Side-chain swaps in a minibinder for a TF-B3 domain-containing protein

The target, from Rubroshorea leprosula and possibly one domain of a longer protein: MHLPDVDGGRSVDLTVNASGTQRIFGYYTRDGANRRPVLRSGWRSYVRDKGLQVGHKILFQCVDGFPQYQISAKKKIILLGQETWAEF

The 75-residue starting binder: MIEKIKVIAKENGKKLDEFLGDLDDLPYALIYFAEKYRDSNFNLEIYFLDKKGKRKKVKSYEFKGKKFKLEYIIQ

Backbone model:
């Protein structure tokens, strides 16, 4: 069964493991339009705390266990003369 | 440059649902559909849209209780 189509907003809070620290990512959507307003409260804090920039990589996973969702950030480094992605 | 994304949920080739948003919305769109349709067998098709709105399919996930892994580079 599909979720009902509602005119009101819908709020979803997700518990996410960010490199061993639990964070709450909030996602607020309005109904049915092709483009919906989005509130990303936990995401903005994560971005600020990590100093995320253009060119950084995000890995987002659904895994077994709790919290079910994991997020990590990687940056490109030179290791032994070769570019590689390192978690930070 | 990628302007928008579209995520389409399909079951047996038929569109079940869709999401249109910005690239930053991609993780939330995946989680939203995974939670909304967690008891169904379905596929998510992810499309990047260019400035002209032309779709390019980028990723497909099969959801039958499966784990997922999303990587993307911040634009």

The site spans the target's edge strand from Gly55 to Cys62 and a neighbouring surface that includes Phe25, Tyr27, Trp43 and Tyr69. The binder's last strand pairs with that edge through backbone hydrogen bonds, while its helix lies against the surface alongside.

All structures and binding changes here are computational predictions, not observations. Each candidate is made from and compared with the parent, the best design so far. Swaps are always in the binder.

Problem: What follows from Phe19 to Leu in the second strand, with Lys69 to Arg, Tyr72 to Trp and Ile73 to Met in the last?

Solution: By the model, binding is about as likely as before, and the parent stays. Trp72 adds packing on target Phe60, Leu19 reaches target Pro37, and Met73 keeps isoleucine's partners. However, Arg69 sits near the like charge of target Lys74, and binder Asp25 loses its salt bridge to target Arg40. Gains and costs may cancel.

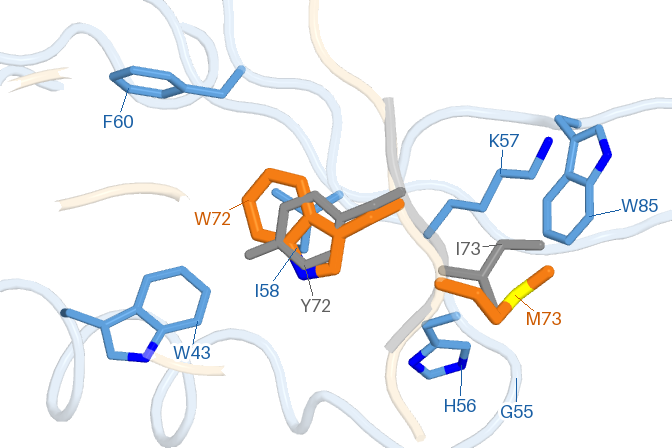
Ile73 to Met and Tyr72 to Trp near target Ile58, Phe60 and Trp85, with old side chains gray, new ones orange and target residues blue. Only one of the repeated predictions is pictured each time, with dashes for its possible hydrogen bonds; some don't hold up in repeat predictions, and the text doesn't count them.

Problem: How does a candidate fare with Asp24 to Phe and Tyr28 to Phe in the helix, Lys66 to Arg in a loop, and Leu70 to Ile in the last strand?

Solution: The model rates it more likely to bind, making it the parent. Asp24 only grazed target Arg40, whereas Phe24 rests on target Val47, Leu52 and Gln53, plausibly burying greasy surface. Phe28 shifts toward target Pro37 and Leu39, Arg66 gains a hydrogen bond to target Tyr69, and Ile70 preserves the strand pairing. The four swaps share the credit.

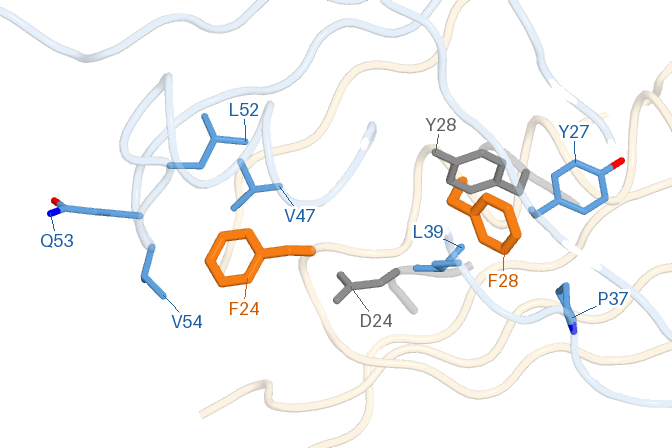
Tyr28 to Phe and Asp24 to Phe, with target Tyr27, Pro37, Leu39, Val47 and Leu52.

Problem: What does Ile74 to Asn do near the end of the last strand?

Solution: Binding becomes far less likely in the model, so the parent stands. Ile74 lies against target Val54 and Ile58 and bonds through its backbone to target Gly55 and His56. Asn74 yields no reliable placement of the binder, suggesting that a polar amide suits this hydrophobic spot poorly.

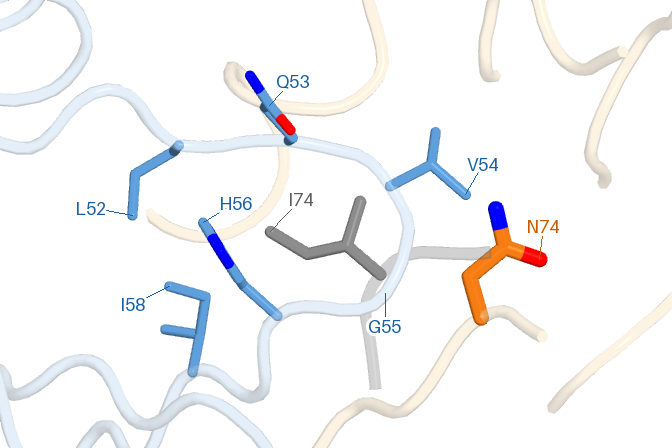
Ile74 to Asn, with target Val54, Gly55, His56 and Ile58.

Problem: What about Phe68 to Leu, Ile70 to Phe and Glu71 to Tyr, all in the last strand?

Solution: This candidate is predicted to be less likely to bind and is dropped. Leu68 keeps the backbone bond to target Cys62 but loses the ring's packing, including that on target Phe60 and Tyr69. Phe70 adds contact with target Phe60, while Tyr71 touches target Lys57 and Leu59 as glutamate did. Lost packing may matter, as may removing an acid beside a lysine.

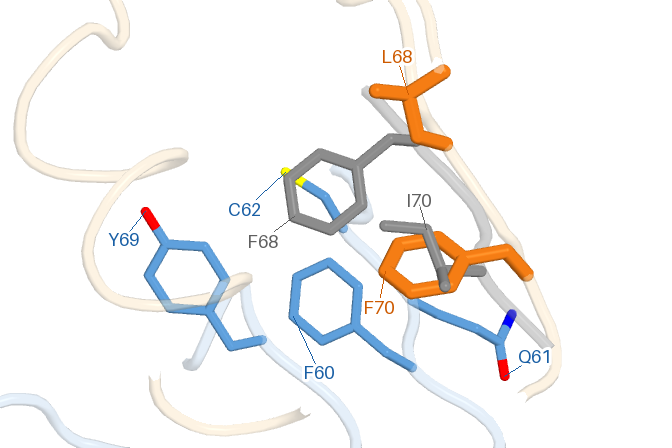
Phe68 to Leu and Ile70 to Phe, with target Phe60, Gln61, Cys62 and Tyr69.

Problem: What is the effect of Phe19 to Lys, the helix swap Tyr32 to Glu, and Phe68 to Ile?

Solution: The modelled likelihood of binding falls, and the parent is kept. Phe19 and Tyr32 both leaned on target Pro37, and their charged replacements leave it, with Glu32 just brushing target Tyr27. Ile68 holds only target Cys62. Stripping aromatic cover from these nonpolar surfaces is a plausible cause.

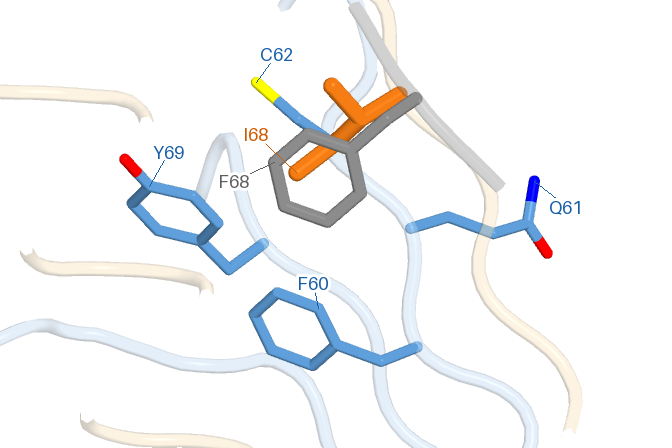
Phe68 to Ile, with target Phe60, Cys62 and Tyr69.

Problem: What happens with Leu30 to Lys in the helix, plus Lys69 to Tyr, Ile70 to Val and Tyr72 to Phe?

Solution: The model finds binding far less likely, and nothing carries forward. In the parent, Leu30 touches target Phe60, while the other three line the paired strand opposite target Ile58 to Gln61. A buried lysine charge could be costly, but without a trustworthy predicted complex the cause stays open.

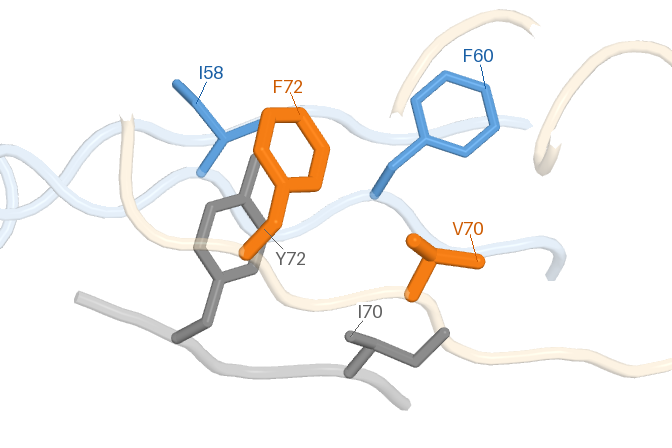
Tyr72 to Phe and Ile70 to Val, with target Ile58 and Phe60.

Problem: How do Lys67 to Arg in the loop, Phe68 to Leu and Tyr72 to Arg play out?

Solution: They leave the binder less likely to bind, by the model, and are set aside. The binder docks differently, and none of the new residues holds a lasting contact. Lys67's salt bridge to target Asp64 disappears, as do the backbone bonds from positions 68 and 72 to target Cys62 and Ile58. Arginine may be a poor neighbour for hydrophobic Ile58.

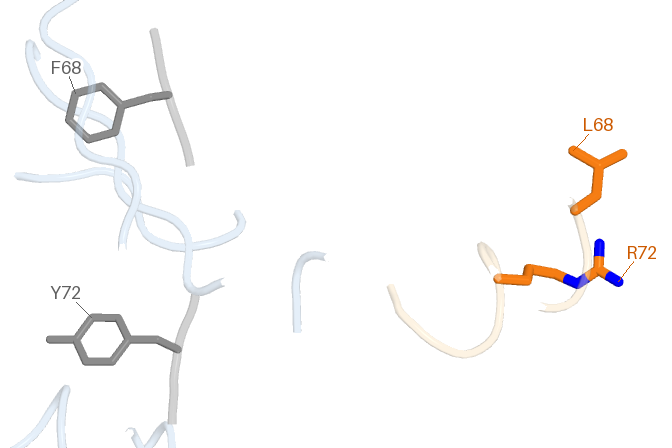
Phe68 to Leu and Tyr72 to Arg, with the old binder laid onto the new pose and no target residue near enough to draw.

Problem: What does Ile74 to Val do by itself?

Solution: The predicted chance of binding is essentially unchanged, so Ile74 stays. Valine gives up some packing, including that on target Ile58, but retains target Val54 and the backbone bonds to target Gly55 and His56. Set beside asparagine, it suggests that a nonpolar, strand-friendly side chain matters more than exact size.

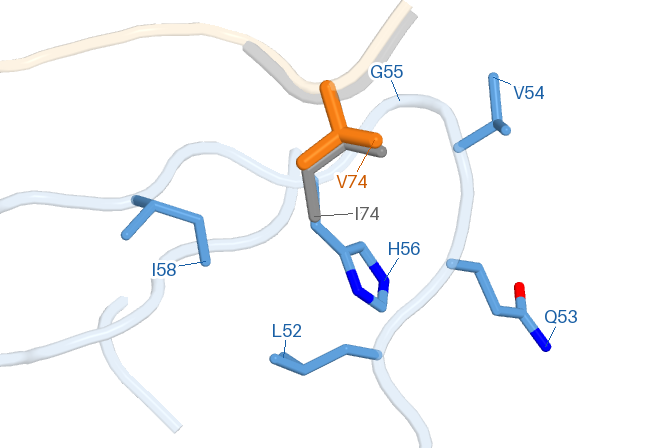
Ile74 to Val, with target Val54, Gly55, His56 and Ile58.

Problem: What comes of Asp25 to Asn and Pro27 to Val in the helix, with Phe68 to Val?

Solution: The candidate is more likely to bind, by the model, and becomes the parent. Val27 keeps proline's contacts with target Trp43 and Ile71 and adds target Ile58 and Phe60. Asn25 trades a salt bridge with target Arg44 for packing on target Leu39. Val68 still meets target Phe60 and Cys62, so a ring is not essential there. Fuller hydrophobic packing may explain the gain, though no swap is isolated.

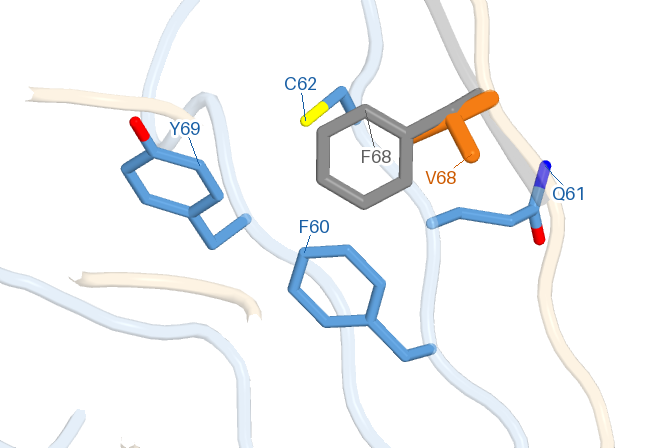
Phe68 to Val, with target Phe60, Gln61, Cys62 and Tyr69.

Problem: Where do Phe24 to Asp, Ile31 to Met in the helix, and Ile73 to Glu lead?

Solution: Binding is less likely in the model, and the parent remains. Asp24 keeps a backbone hydrogen bond to target Trp43 but leaves target Leu52 and Gln53, and Glu73 loses target Trp85. Met31 retains isoleucine's partners and adds target Leu14. The lost contacts point toward the two acids, without proving them responsible.

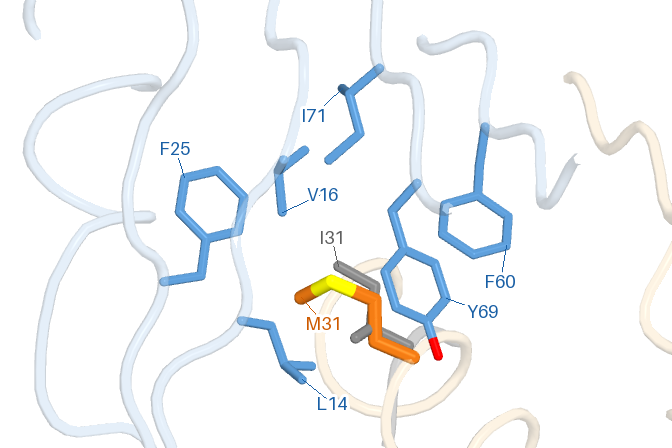
Ile31 to Met, with target Leu14, Val16, Phe25, Phe60 and Tyr69.

Problem: What does the loop swap Arg66 to Lys do alone?

Solution: The model judges it about equally likely to bind, and Arg66 is retained. Arginine hydrogen-bonds to target Gln68 and Tyr69, whereas lysine merely skims the area. Those bonds apparently add little, at least while the positive charge is kept.

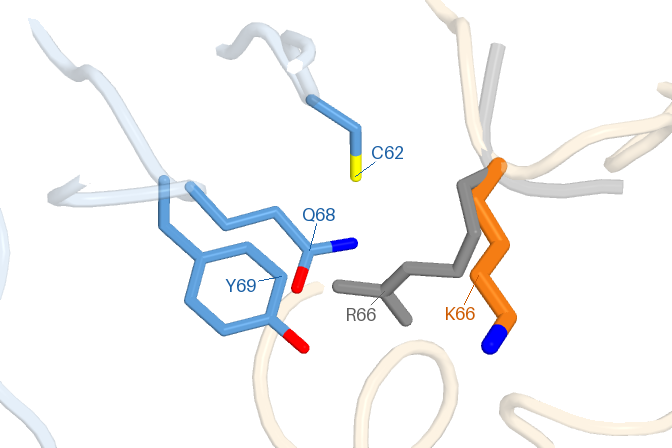
Arg66 to Lys, with target Cys62, Gln68 and Tyr69.

Problem: How does the binder respond to Ile31 to Tyr, Ile70 to Leu, Tyr72 to Phe and Ile74 to Leu?

Solution: Its predicted likelihood of binding drops sharply, leaving the parent in place. Tyr31 touches target Leu14 and Tyr69 but loses target Val16, Phe25 and Phe60, perhaps because the ring fits poorly among them. The strand swaps preserve their backbone bonds, although Leu74 slips off target Val54. Several small misfits may add up.

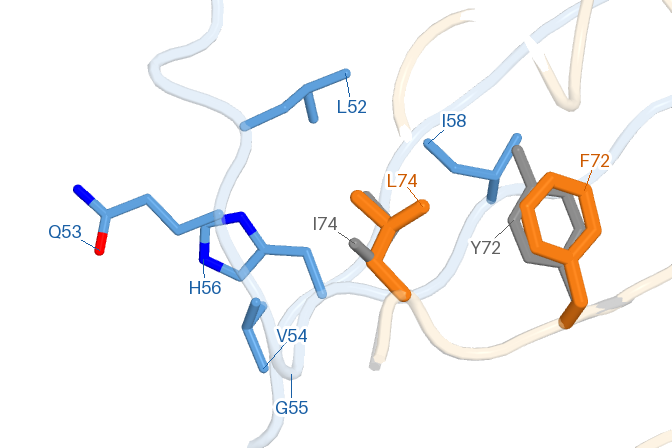
Ile74 to Leu and Tyr72 to Phe, with target Val54, His56 and Ile58.

Problem: What results from Leu20 to Trp in the second strand, Ile31 to Tyr, Arg66 to Met and Ile73 to Asp?

Solution: By the model, this candidate is far less likely to bind, and it is discarded. No dependable pose emerges. In the parent, Leu20's backbone bonds to target Arg36, Arg66 bonds to target Gln68 and Tyr69, and Ile73 rests on target Trp85. Tyr31 and an acid at 73 each accompanied an earlier decline, making both suspects.

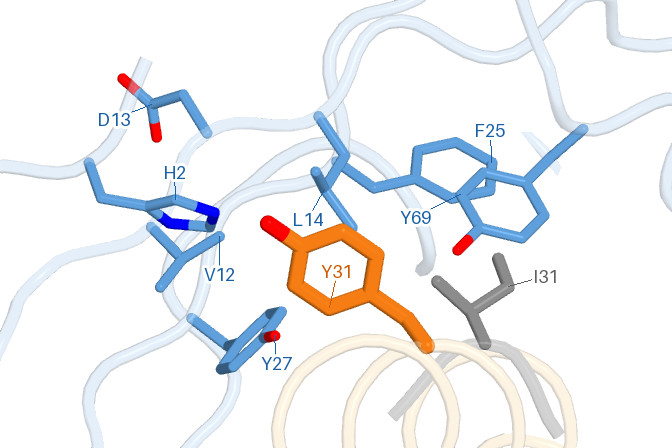
Ile31 to Tyr, laid onto the earlier design's pose, with target Leu14, Phe25, Tyr27 and Tyr69.

Problem: What does Lys36 to Glu do on its own in the helix?

Solution: It makes binding far more likely in the model, and the candidate becomes the parent. Lys36 had no stable partner. Glu36 forms salt bridges with target Arg10 and Arg35 and a hydrogen bond to target Tyr27, and binder Tyr32 now bonds to target Thr29. This gain belongs to one swap, probably because an acid complements a positive patch that lysine cannot.

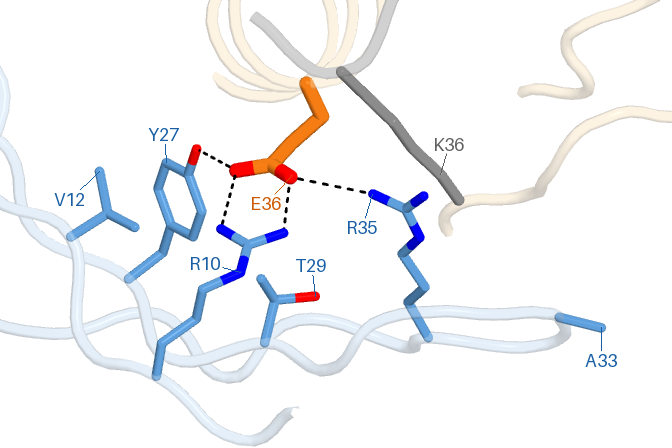
Lys36 to Glu, with target Arg10, Tyr27, Thr29 and Arg35.

Problem: What about Asp17 to Tyr in the second strand, Tyr37 to Arg in the helix, Arg66 to Gly and Tyr72 to Leu?

Solution: Modelled binding becomes much less likely, so the parent holds. Asp17 and Tyr37 both touched target Arg35; neither replacement does, and Arg37 may be repelled by it. Gly66 loses target Tyr69, Leu72 keeps only its backbone bond to target Ile58, and the binder shifts. The blame cannot be divided.

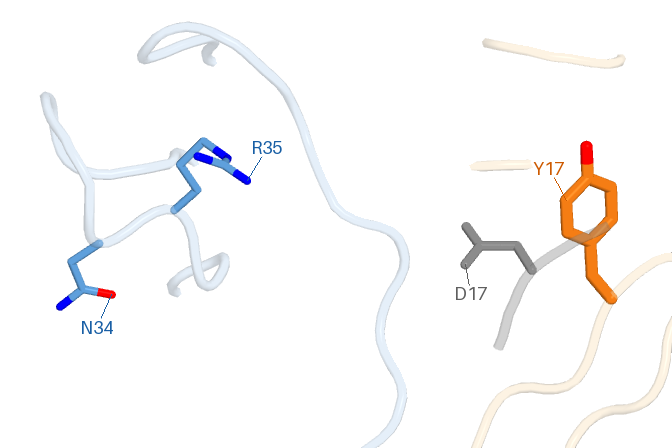
Asp17 to Tyr, with target Asn34 and Arg35.

Problem: What follows from Ala34 to Ile and Glu36 to Met in the helix, with Lys69 to Ser?

Solution: The model rates this candidate far less likely to bind, and the parent is unchanged. Met36 forfeits the links to target Arg10, Arg35 and Tyr27. Ile34 adds packing on target Phe60, while Ser69 has only faint contact with target Gln61. Losing the acid is the likeliest cause, given its effect alone, though the others may contribute.

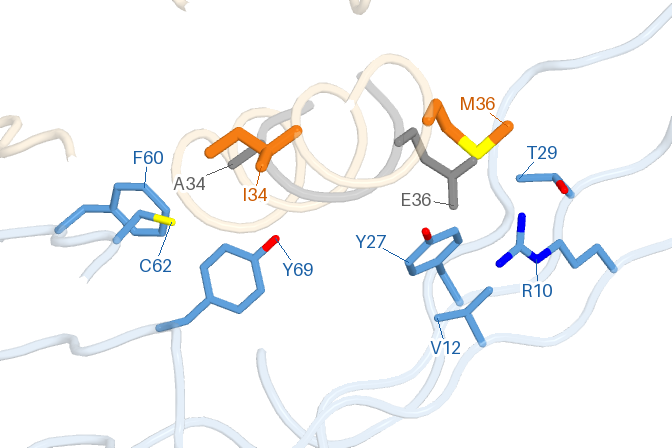
Glu36 to Met and Ala34 to Ile, with target Arg10, Tyr27, Phe60 and Tyr69.

The best design overall is the Lys36 to Glu candidate: MIEKIKVIAKENGKKLDEFLGDLFNLVFALIYFAEEYRDSNFNLEIYFLDKKGKRKKVKSYEFKGRKVKIEYIIQ

It also carries Phe24, Asn25, Val27, Phe28, Arg66, Val68 and Ile70. The model places it confidently and finds it far more likely to bind than the starting binder.

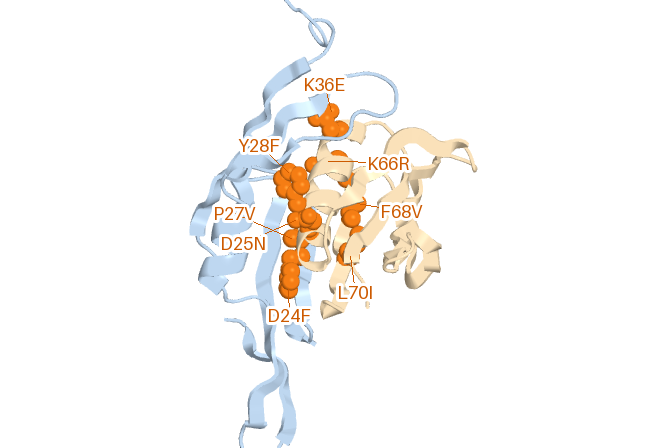
The whole final complex, with the target pale blue, the binder pale orange and side chains that differ from the start as orange spheres.

The predictions favor an acid at binder position 36, facing target Arg10 and Arg35, and a last strand paired with target Gly55 to Cys62, with isoleucine or valine at 74. Single swaps support these two side-chain choices. With less certainty, they favor aromatics at 24, 28 and 32 over target Leu52, Leu39 and Tyr27, compact hydrophobic residues at 27, 31, 68 and 70 around target Ile58 and Phe60, and Tyr72 and Ile73 against target Ile58 and Trp85. Position 66 accepts arginine or lysine. They disfavor asparagine at 74 and, judging from combined swaps, tyrosine at 31, charges on the hydrophobic contacts at 24, 30, 32, 72 and 73, and added positive charge near target Arg35.